Student: A tyrosine on one of the target's helices sits in the middle of this site. The target is a bacterial ferric uptake regulator of the Fur family, and the binder is a 74-residue minibinder.

Target: MHRHPMDTRTRLASLLERLRDNGHRLTPQRVAIVRALIEHDGHPTVEQLHQSILPDFPTTSLATVYKTIALLKEDGEVLELGFGELGSRYDGRHPEPHPHLICTRCGAIADYSLQELDELVARMAAATGFAVASHRFDMFGLCPTCRVAAHPANADPQPDTPADTPPLRR

Starting binder: GLQAVLQLLYNNFQNKVNFAQNSFKDKMEAAAGSSGGERQRIERQFQDRMKEILAEYQRGKADIVQLFKEEAQQ

The predicted pose of the binder on its target:
């Protein structure tokens, strides 16, 4: 079954309630980190999350951000994505396992929803008897922009218009 | 706990190392037939980046350990 993500306000409120119900204290710093994770327009790094909260919480350490992310991961509220120059990236909006296409040049990530993958995972779980806890399906290549901009020494000066693709998030 | 947080830091470190290694391989391949100076510059960039990545990892590890130490004391 494919689930559409809730809007960010509903997602944020629901997530904070689950953290409290699971016994985690909601310090001002933790709330700020969670908000930054959910409101980010792409797939932030720990460093990006840390930088986004420093104006309001200048004494918060990078270690505190890591600790908060670890709690969220333990609760299944964030996906860790391991790609690109900037290091690990996190998806707090769509924490359910889903396909990602990753540009190896610029780090752009396209989220993709594929109902057939969920069915495949369910079939494999049934066939093996596994209680499947998670899965990953990542594809690596060049995004439309980088594919067109990839201009070997013999390329003409006018690249073609990129092909239509799903929206990209950074 | 402490180990889960250290694992995230390590994953971040590994991802940066993997990218740096792949970037080096791609740049060296693109520099095939280039002068020795260009190839040497690419190698120096890789070594500098690796030093940076390792230093970040060691600082992060120390900071995480210190955070858990401080929280255990109060």

How do they meet?

Tutor: That tyrosine is the target's Tyr66. The binder's first helix lies across it and continues along the loop from Gly82 to Ser88, while its second helix faces the target's Ala63 and Lys67. All structures and effects on binding here are computed, not measured.

Student: Assume V5Y/K16R/D63L/L67I is introduced. Is binding predicted to drop?

Tutor: Yes, sharply, and no reliable pose emerges. In the starting design, binder Val5 rests on the target's Tyr66 and Lys67, and binder Lys16 forms a salt bridge with target Glu47. On the second helix, Asp63 grazes target Ala63, and Leu67 lies against Ala63 and Lys67. Tyrosine may be too bulky for position 5, but any of the four replacements could contribute.

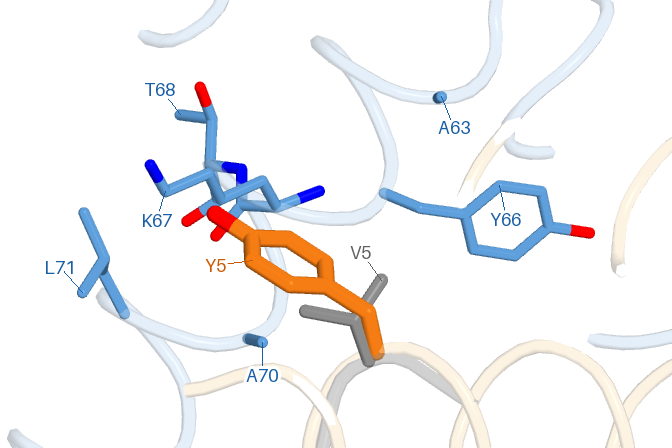
V5Y laid onto the earlier design's pose near the target's Tyr66, Lys67 and Ala70, with the old side chain gray, the new one orange and target residues blue. In every panel, a dashed line is a polar contact in that particular model; a bond that most other predictions lack is treated as absent in the text.

Student: Would Q40E/D63E/L67S/E71D leave the binder binding any differently?

Tutor: Yes, more strongly by prediction, so this becomes the working design. Binder Ser67 trades leucine's packing for a hydrogen bond to target Lys67, and Asp71 keeps the salt bridge that Glu71 makes with that lysine. Binder Glu63 only brushes the target, and position 40 has no lasting contact either way. Binder Asn12 also gains a hydrogen bond to target Glu47. Two polar partners may suit the lysine, though no single replacement can take the credit.

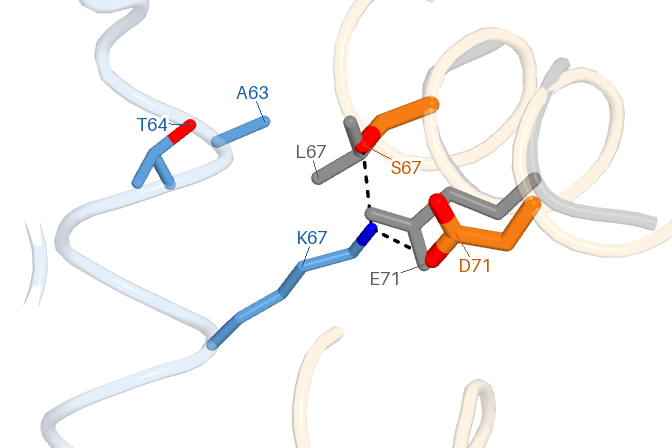
L67S and E71D beside the target's Ala63, Thr64 and Lys67.

Student: How would you categorise N15H/D26K/G37A/E56D: affinity-enhancing, reducing or neutral?

Tutor: Neutral, as predicted, so the working design stays. Binder His15 lies on target Gly82 and Gly87 as asparagine does, but packs against Ser88 instead of hydrogen bonding to it. Shortening binder Glu56 removes a like-charge approach to target Glu47, while positions 26 and 37 make no steady contact. Small gains and losses may cancel.

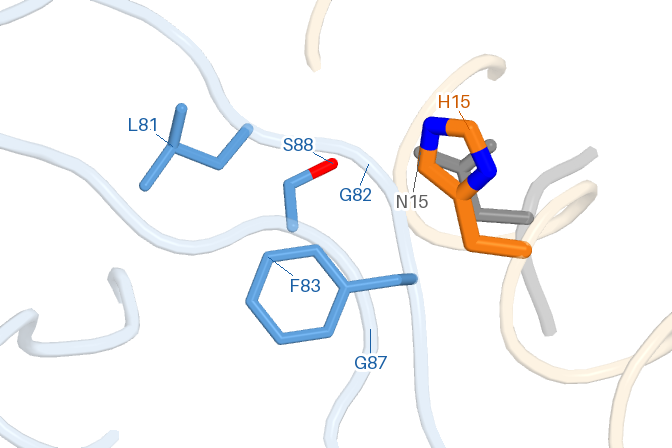
N15H among the target's Gly82, Gly87 and Ser88.

Student: Does D26K/A55Q/G60D disrupt association with the target?

Tutor: No, association is predicted to improve, and all three are carried forward. Binder Lys26 and Gln55 have no regular contact with the target. Asp60 packs on target Leu62, which glycine does not reach. It also sits near the like charge of target Glu47, while binder Glu56 no longer does. The added packing, or a firmer helix without glycine, might explain the gain, but neither is tested separately.

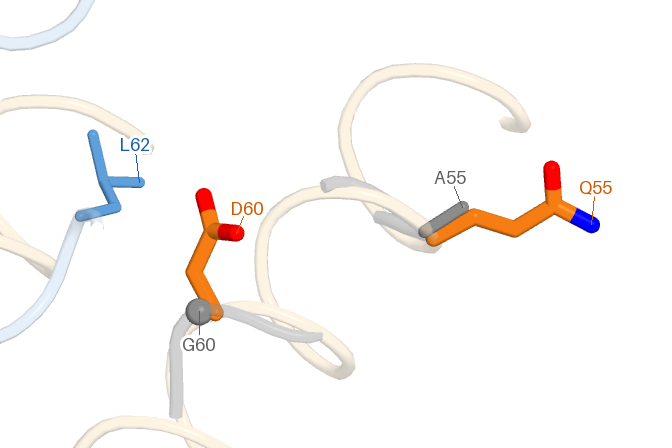
G60D and A55Q, with the target's Leu62.

Student: Evaluate L8K/F19V/I64M against the working design.

Tutor: It probably underperforms by a wide margin, with no dependable pose predicted. All three replacements alter packing residues. Binder Leu8 covers the target's Tyr66, Ile69 and Ala70, Phe19 lies on Gly84 and Glu85, and Ile64 meets Ala63 and Tyr66. Putting a charge on a hydrophobic patch is plausibly costly, as is shrinking the ring that covers the loop, but their shares are unknown.

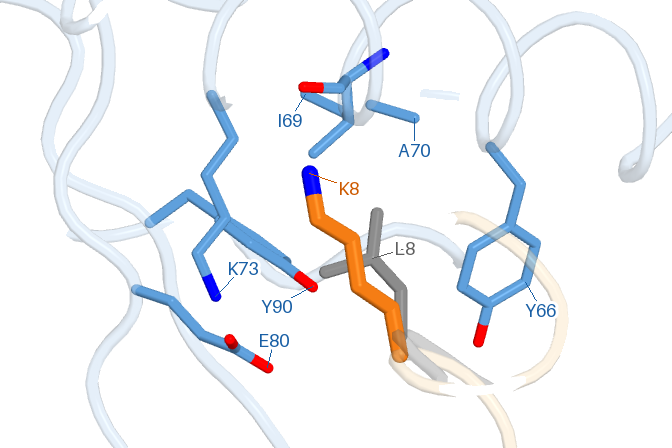
L8K laid onto the earlier design's pose, near the target's Tyr66, Ile69 and Ala70.

Student: How does R49D affect the thermodynamic favourability of binding?

Tutor: It is predicted to go down, so arginine stays. In the working design, binder Arg49 only skims target Glu85, and aspartate makes no steady contact. So faint a contact hardly explains the loss. Reversing the charge near an acidic residue may matter even at a distance.

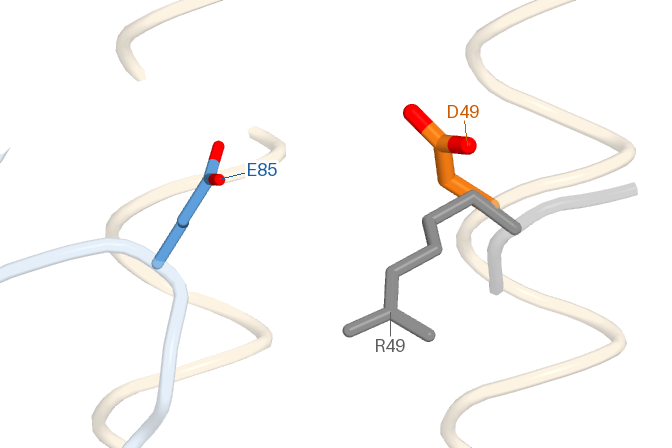
R49D with the target's Glu85.

Student: Suppose I64Y is introduced. Should we expect binding to drop?

Tutor: Yes, a steep drop is predicted. Binder Ile64 packs on both Ala63 and Tyr66 of the target, whereas tyrosine keeps only Ala63. Binder Asn12 loses its hydrogen bond to target Tyr66, binder Phe68 comes off target Lys67, and binder Glu56 again approaches target Glu47. The larger ring seems to unsettle how both helices sit.

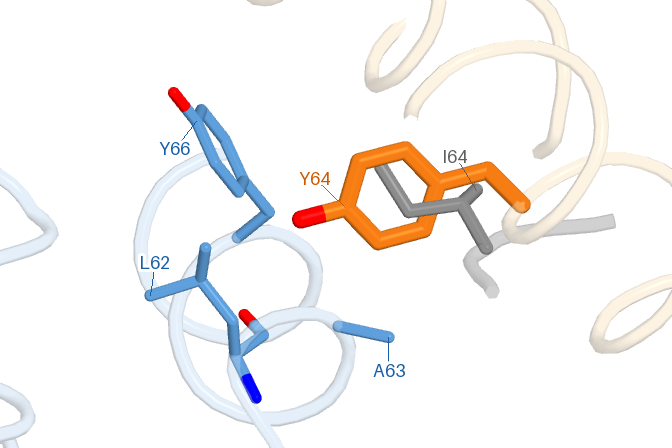
I64Y beside the target's Leu62, Ala63 and Tyr66.

Student: Would V5L make the binder bind any differently?

Tutor: Yes, far more weakly in the prediction, which finds no trustworthy pose. Binder Val5 nestles against the target's Tyr66 and Lys67. Leucine is just as nonpolar, but it is one carbon larger and branches farther from the backbone. Since this replacement comes alone, it suggests a tight limit on size and shape here.

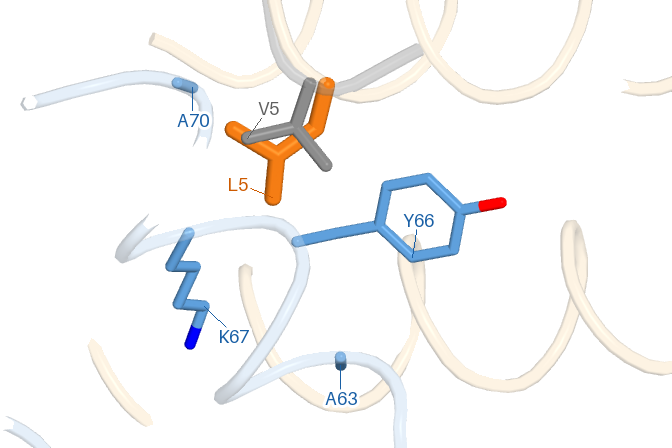
V5L near the target's Ala63, Tyr66, Lys67 and Ala70.

Student: Which category does A4I/F19R/R49M fall into?

Tutor: Strongly affinity-reducing, as computed, and the pose becomes uncertain. Binder Ala4 and Arg49 make only glancing contacts, with target Ala70 and Glu85 respectively. Binder Phe19 has the firmer role, lying on target Gly84 and Glu85. Glycine leaves the backbone exposed for a flat ring, and a flexible arginine may cover it poorly despite the nearby acid. The other two replacements could share the blame.

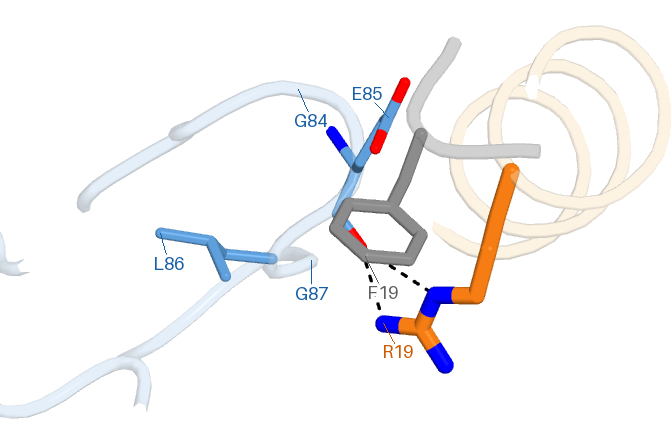
F19R beside the target's loop from Gly84 to Gly87.

Student: Does D71Q disrupt the association?

Tutor: Yes, it is predicted to weaken. The salt bridge from binder Asp71 to target Lys67 becomes a hydrogen bond from neutral glutamine. Binder Asn12 gains packing on target Ser88, but that apparently does not compensate. The lysine seems to prefer a charged partner.

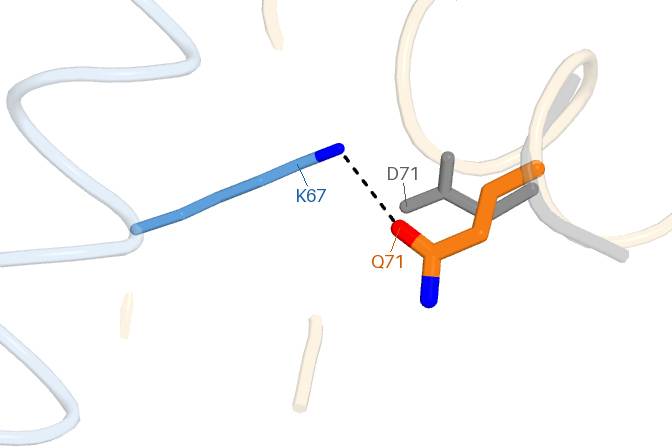
D71Q with the target's Lys67.

Student: How does V5F/L8I/K16E compare with the working design?

Tutor: It probably falls far short, and the prediction settles on no convincing pose. Phenylalanine enlarges binder Val5 beside target Tyr66, and isoleucine reshapes the contact that binder Leu8 makes with target Tyr66, Ile69 and Ala70. Glutamate at binder position 16 would face target Glu47 with a like charge where lysine forms a salt bridge. Each is a plausible cause.

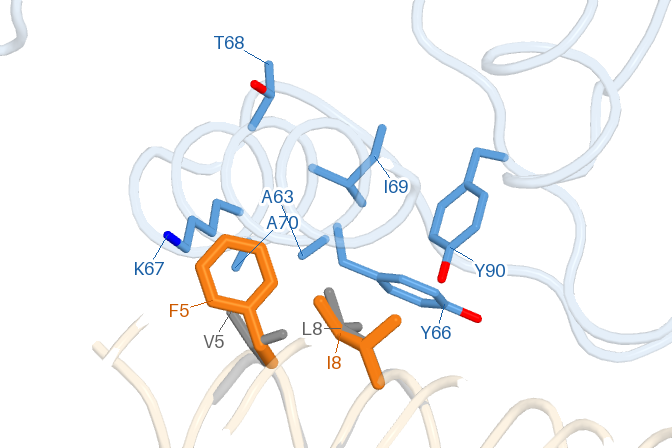
L8I and V5F laid onto the earlier design's pose, near the target's Tyr66, Lys67, Ile69 and Ala70.

Student: What does V5I/K16A/D60R do to the favourability of binding?

Tutor: The computed favourability falls greatly, again without a credible pose. Alanine cannot reproduce binder Lys16's salt bridge to target Glu47, and it offers little to pack on target Leu86 and Gly87. Isoleucine adds bulk at position 5. Arginine might seem a better neighbour for Glu47 than binder Asp60, but any benefit is hidden in this combination.

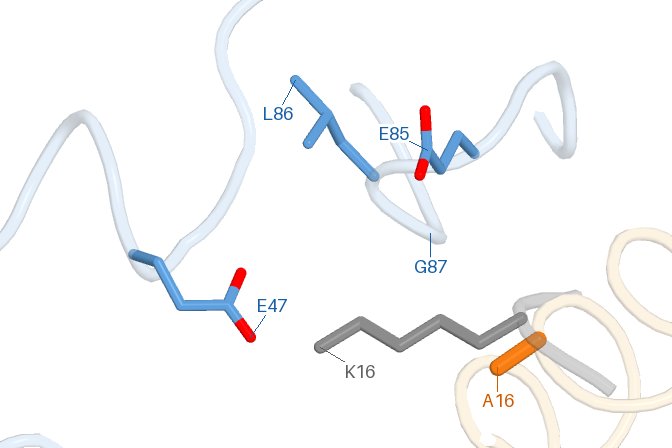
K16A laid onto the earlier design's pose, near the target's Glu47, Leu86 and Gly87.

Student: Assume D71T is introduced. Is binding predicted to drop?

Tutor: Yes, by a lot. Binder Asp71's salt bridge disappears, and threonine scarcely reaches target Lys67. Being short and uncharged, it does not even keep the hydrogen bond that glutamine offers, which may explain the larger loss.

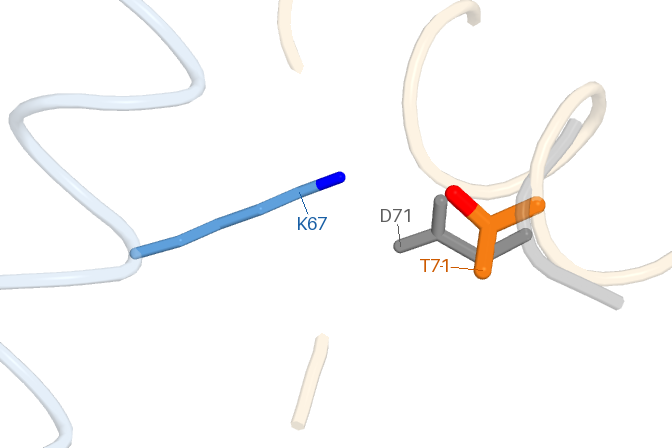
D71T with the target's Lys67.

Student: Would G37A alone change how the binder binds?

Tutor: Yes, stronger binding is predicted, and it joins the working design. Neither residue has a steady target contact, so the interface does not explain this. Alanine favours helices more than glycine does and may steady the binder's second helix. The same replacement appears in the earlier neutral trial, where its companions or the different background may mask it.

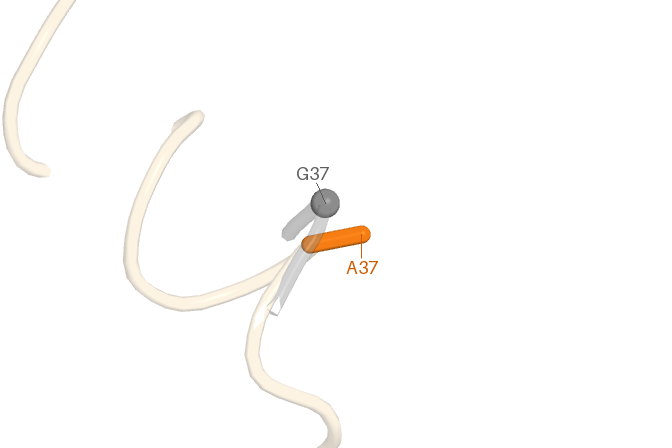
G37A, with no target residue close enough to be drawn.

Student: Is N11Y affinity-enhancing, reducing or neutral?

Tutor: It is predicted to reduce affinity severely. Binder Asn11 hydrogen bonds to Glu80 on a target strand. Tyrosine packs on Glu80 and Gly82 but loses that bond, while binder Asn12 gains packing on target Ser88. Covering a carboxylate without giving it a polar partner is probably a poor trade.

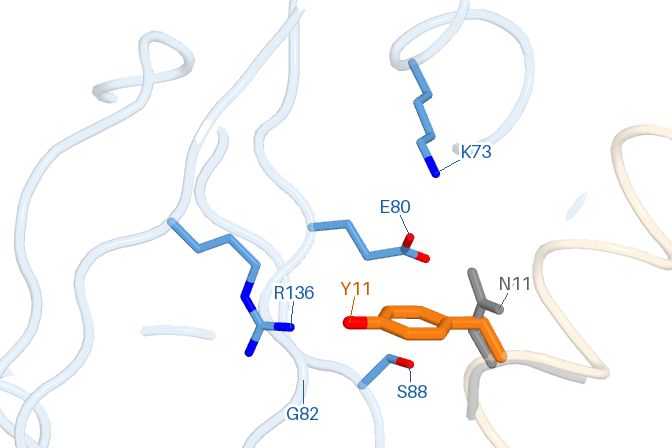
N11Y near the target's Glu80, Gly82 and Ser88.

Student: With Ala37 now in place, does D71Q disrupt association?

Tutor: Yes, and this time the predicted loss is large. Binder Gln71 again makes a hydrogen bond to target Lys67 in place of the salt bridge. The contacts do not explain the heavier penalty, but its direction is the same in both backgrounds.

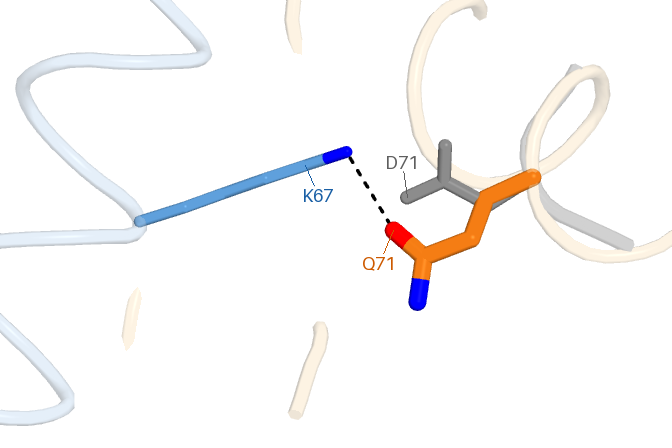
D71Q beside the target's Lys67.

Student: Which design is best overall?

Tutor: The one carrying D26K/G37A/Q40E/A55Q/G60D/D63E/L67S/E71D. It is predicted to bind far better than the start, with a confidently modelled interface.

Final binder: GLQAVLQLLYNNFQNKVNFAQNSFKKKMEAAAGSSGAERERIERQFQDRMKEILQEYQRDKAEIVQSFKEDAQQ

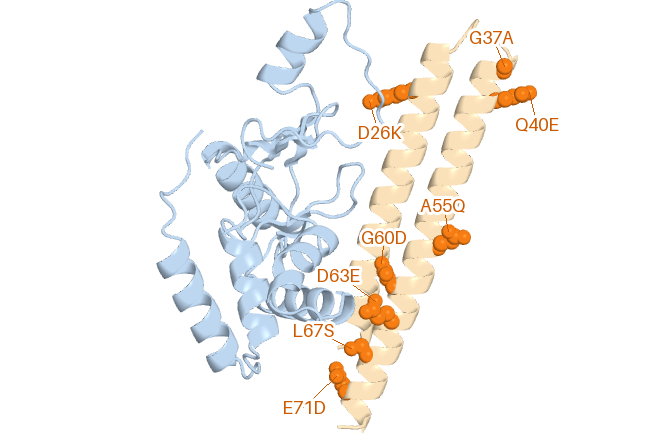
The whole final complex, with the target pale blue, the binder pale orange and side chains that differ from the start as orange spheres.

Student: What does this target want from a binder?

Tutor: The predictions favour closely fitted aliphatic side chains around target Tyr66, supplied by binder Val5, Leu8, Leu9 and Ile64. At target Lys67 they favour an acid at binder position 71, accompanied in the best design by Ser67's hydrogen bond and Phe68's packing.

Farther along, they favour the binder's small hydrogen-bonding Asn11 at target Glu80 and its positive Arg49 near target Glu85. Binder Asn12, which links target Glu47, Tyr66 and Ser88, is never varied. Binder Lys16 at target Glu47 and Phe19 on the loop look worth keeping, though they change only in groups, and position 15 appears to tolerate histidine. Away from the interface, alanine is preferred to glycine at binder position 37.

The predictions argue against extra bulk at binder positions 5 and 64, an aromatic ring at 11, an acid at 49 and loss of the negative charge at 71.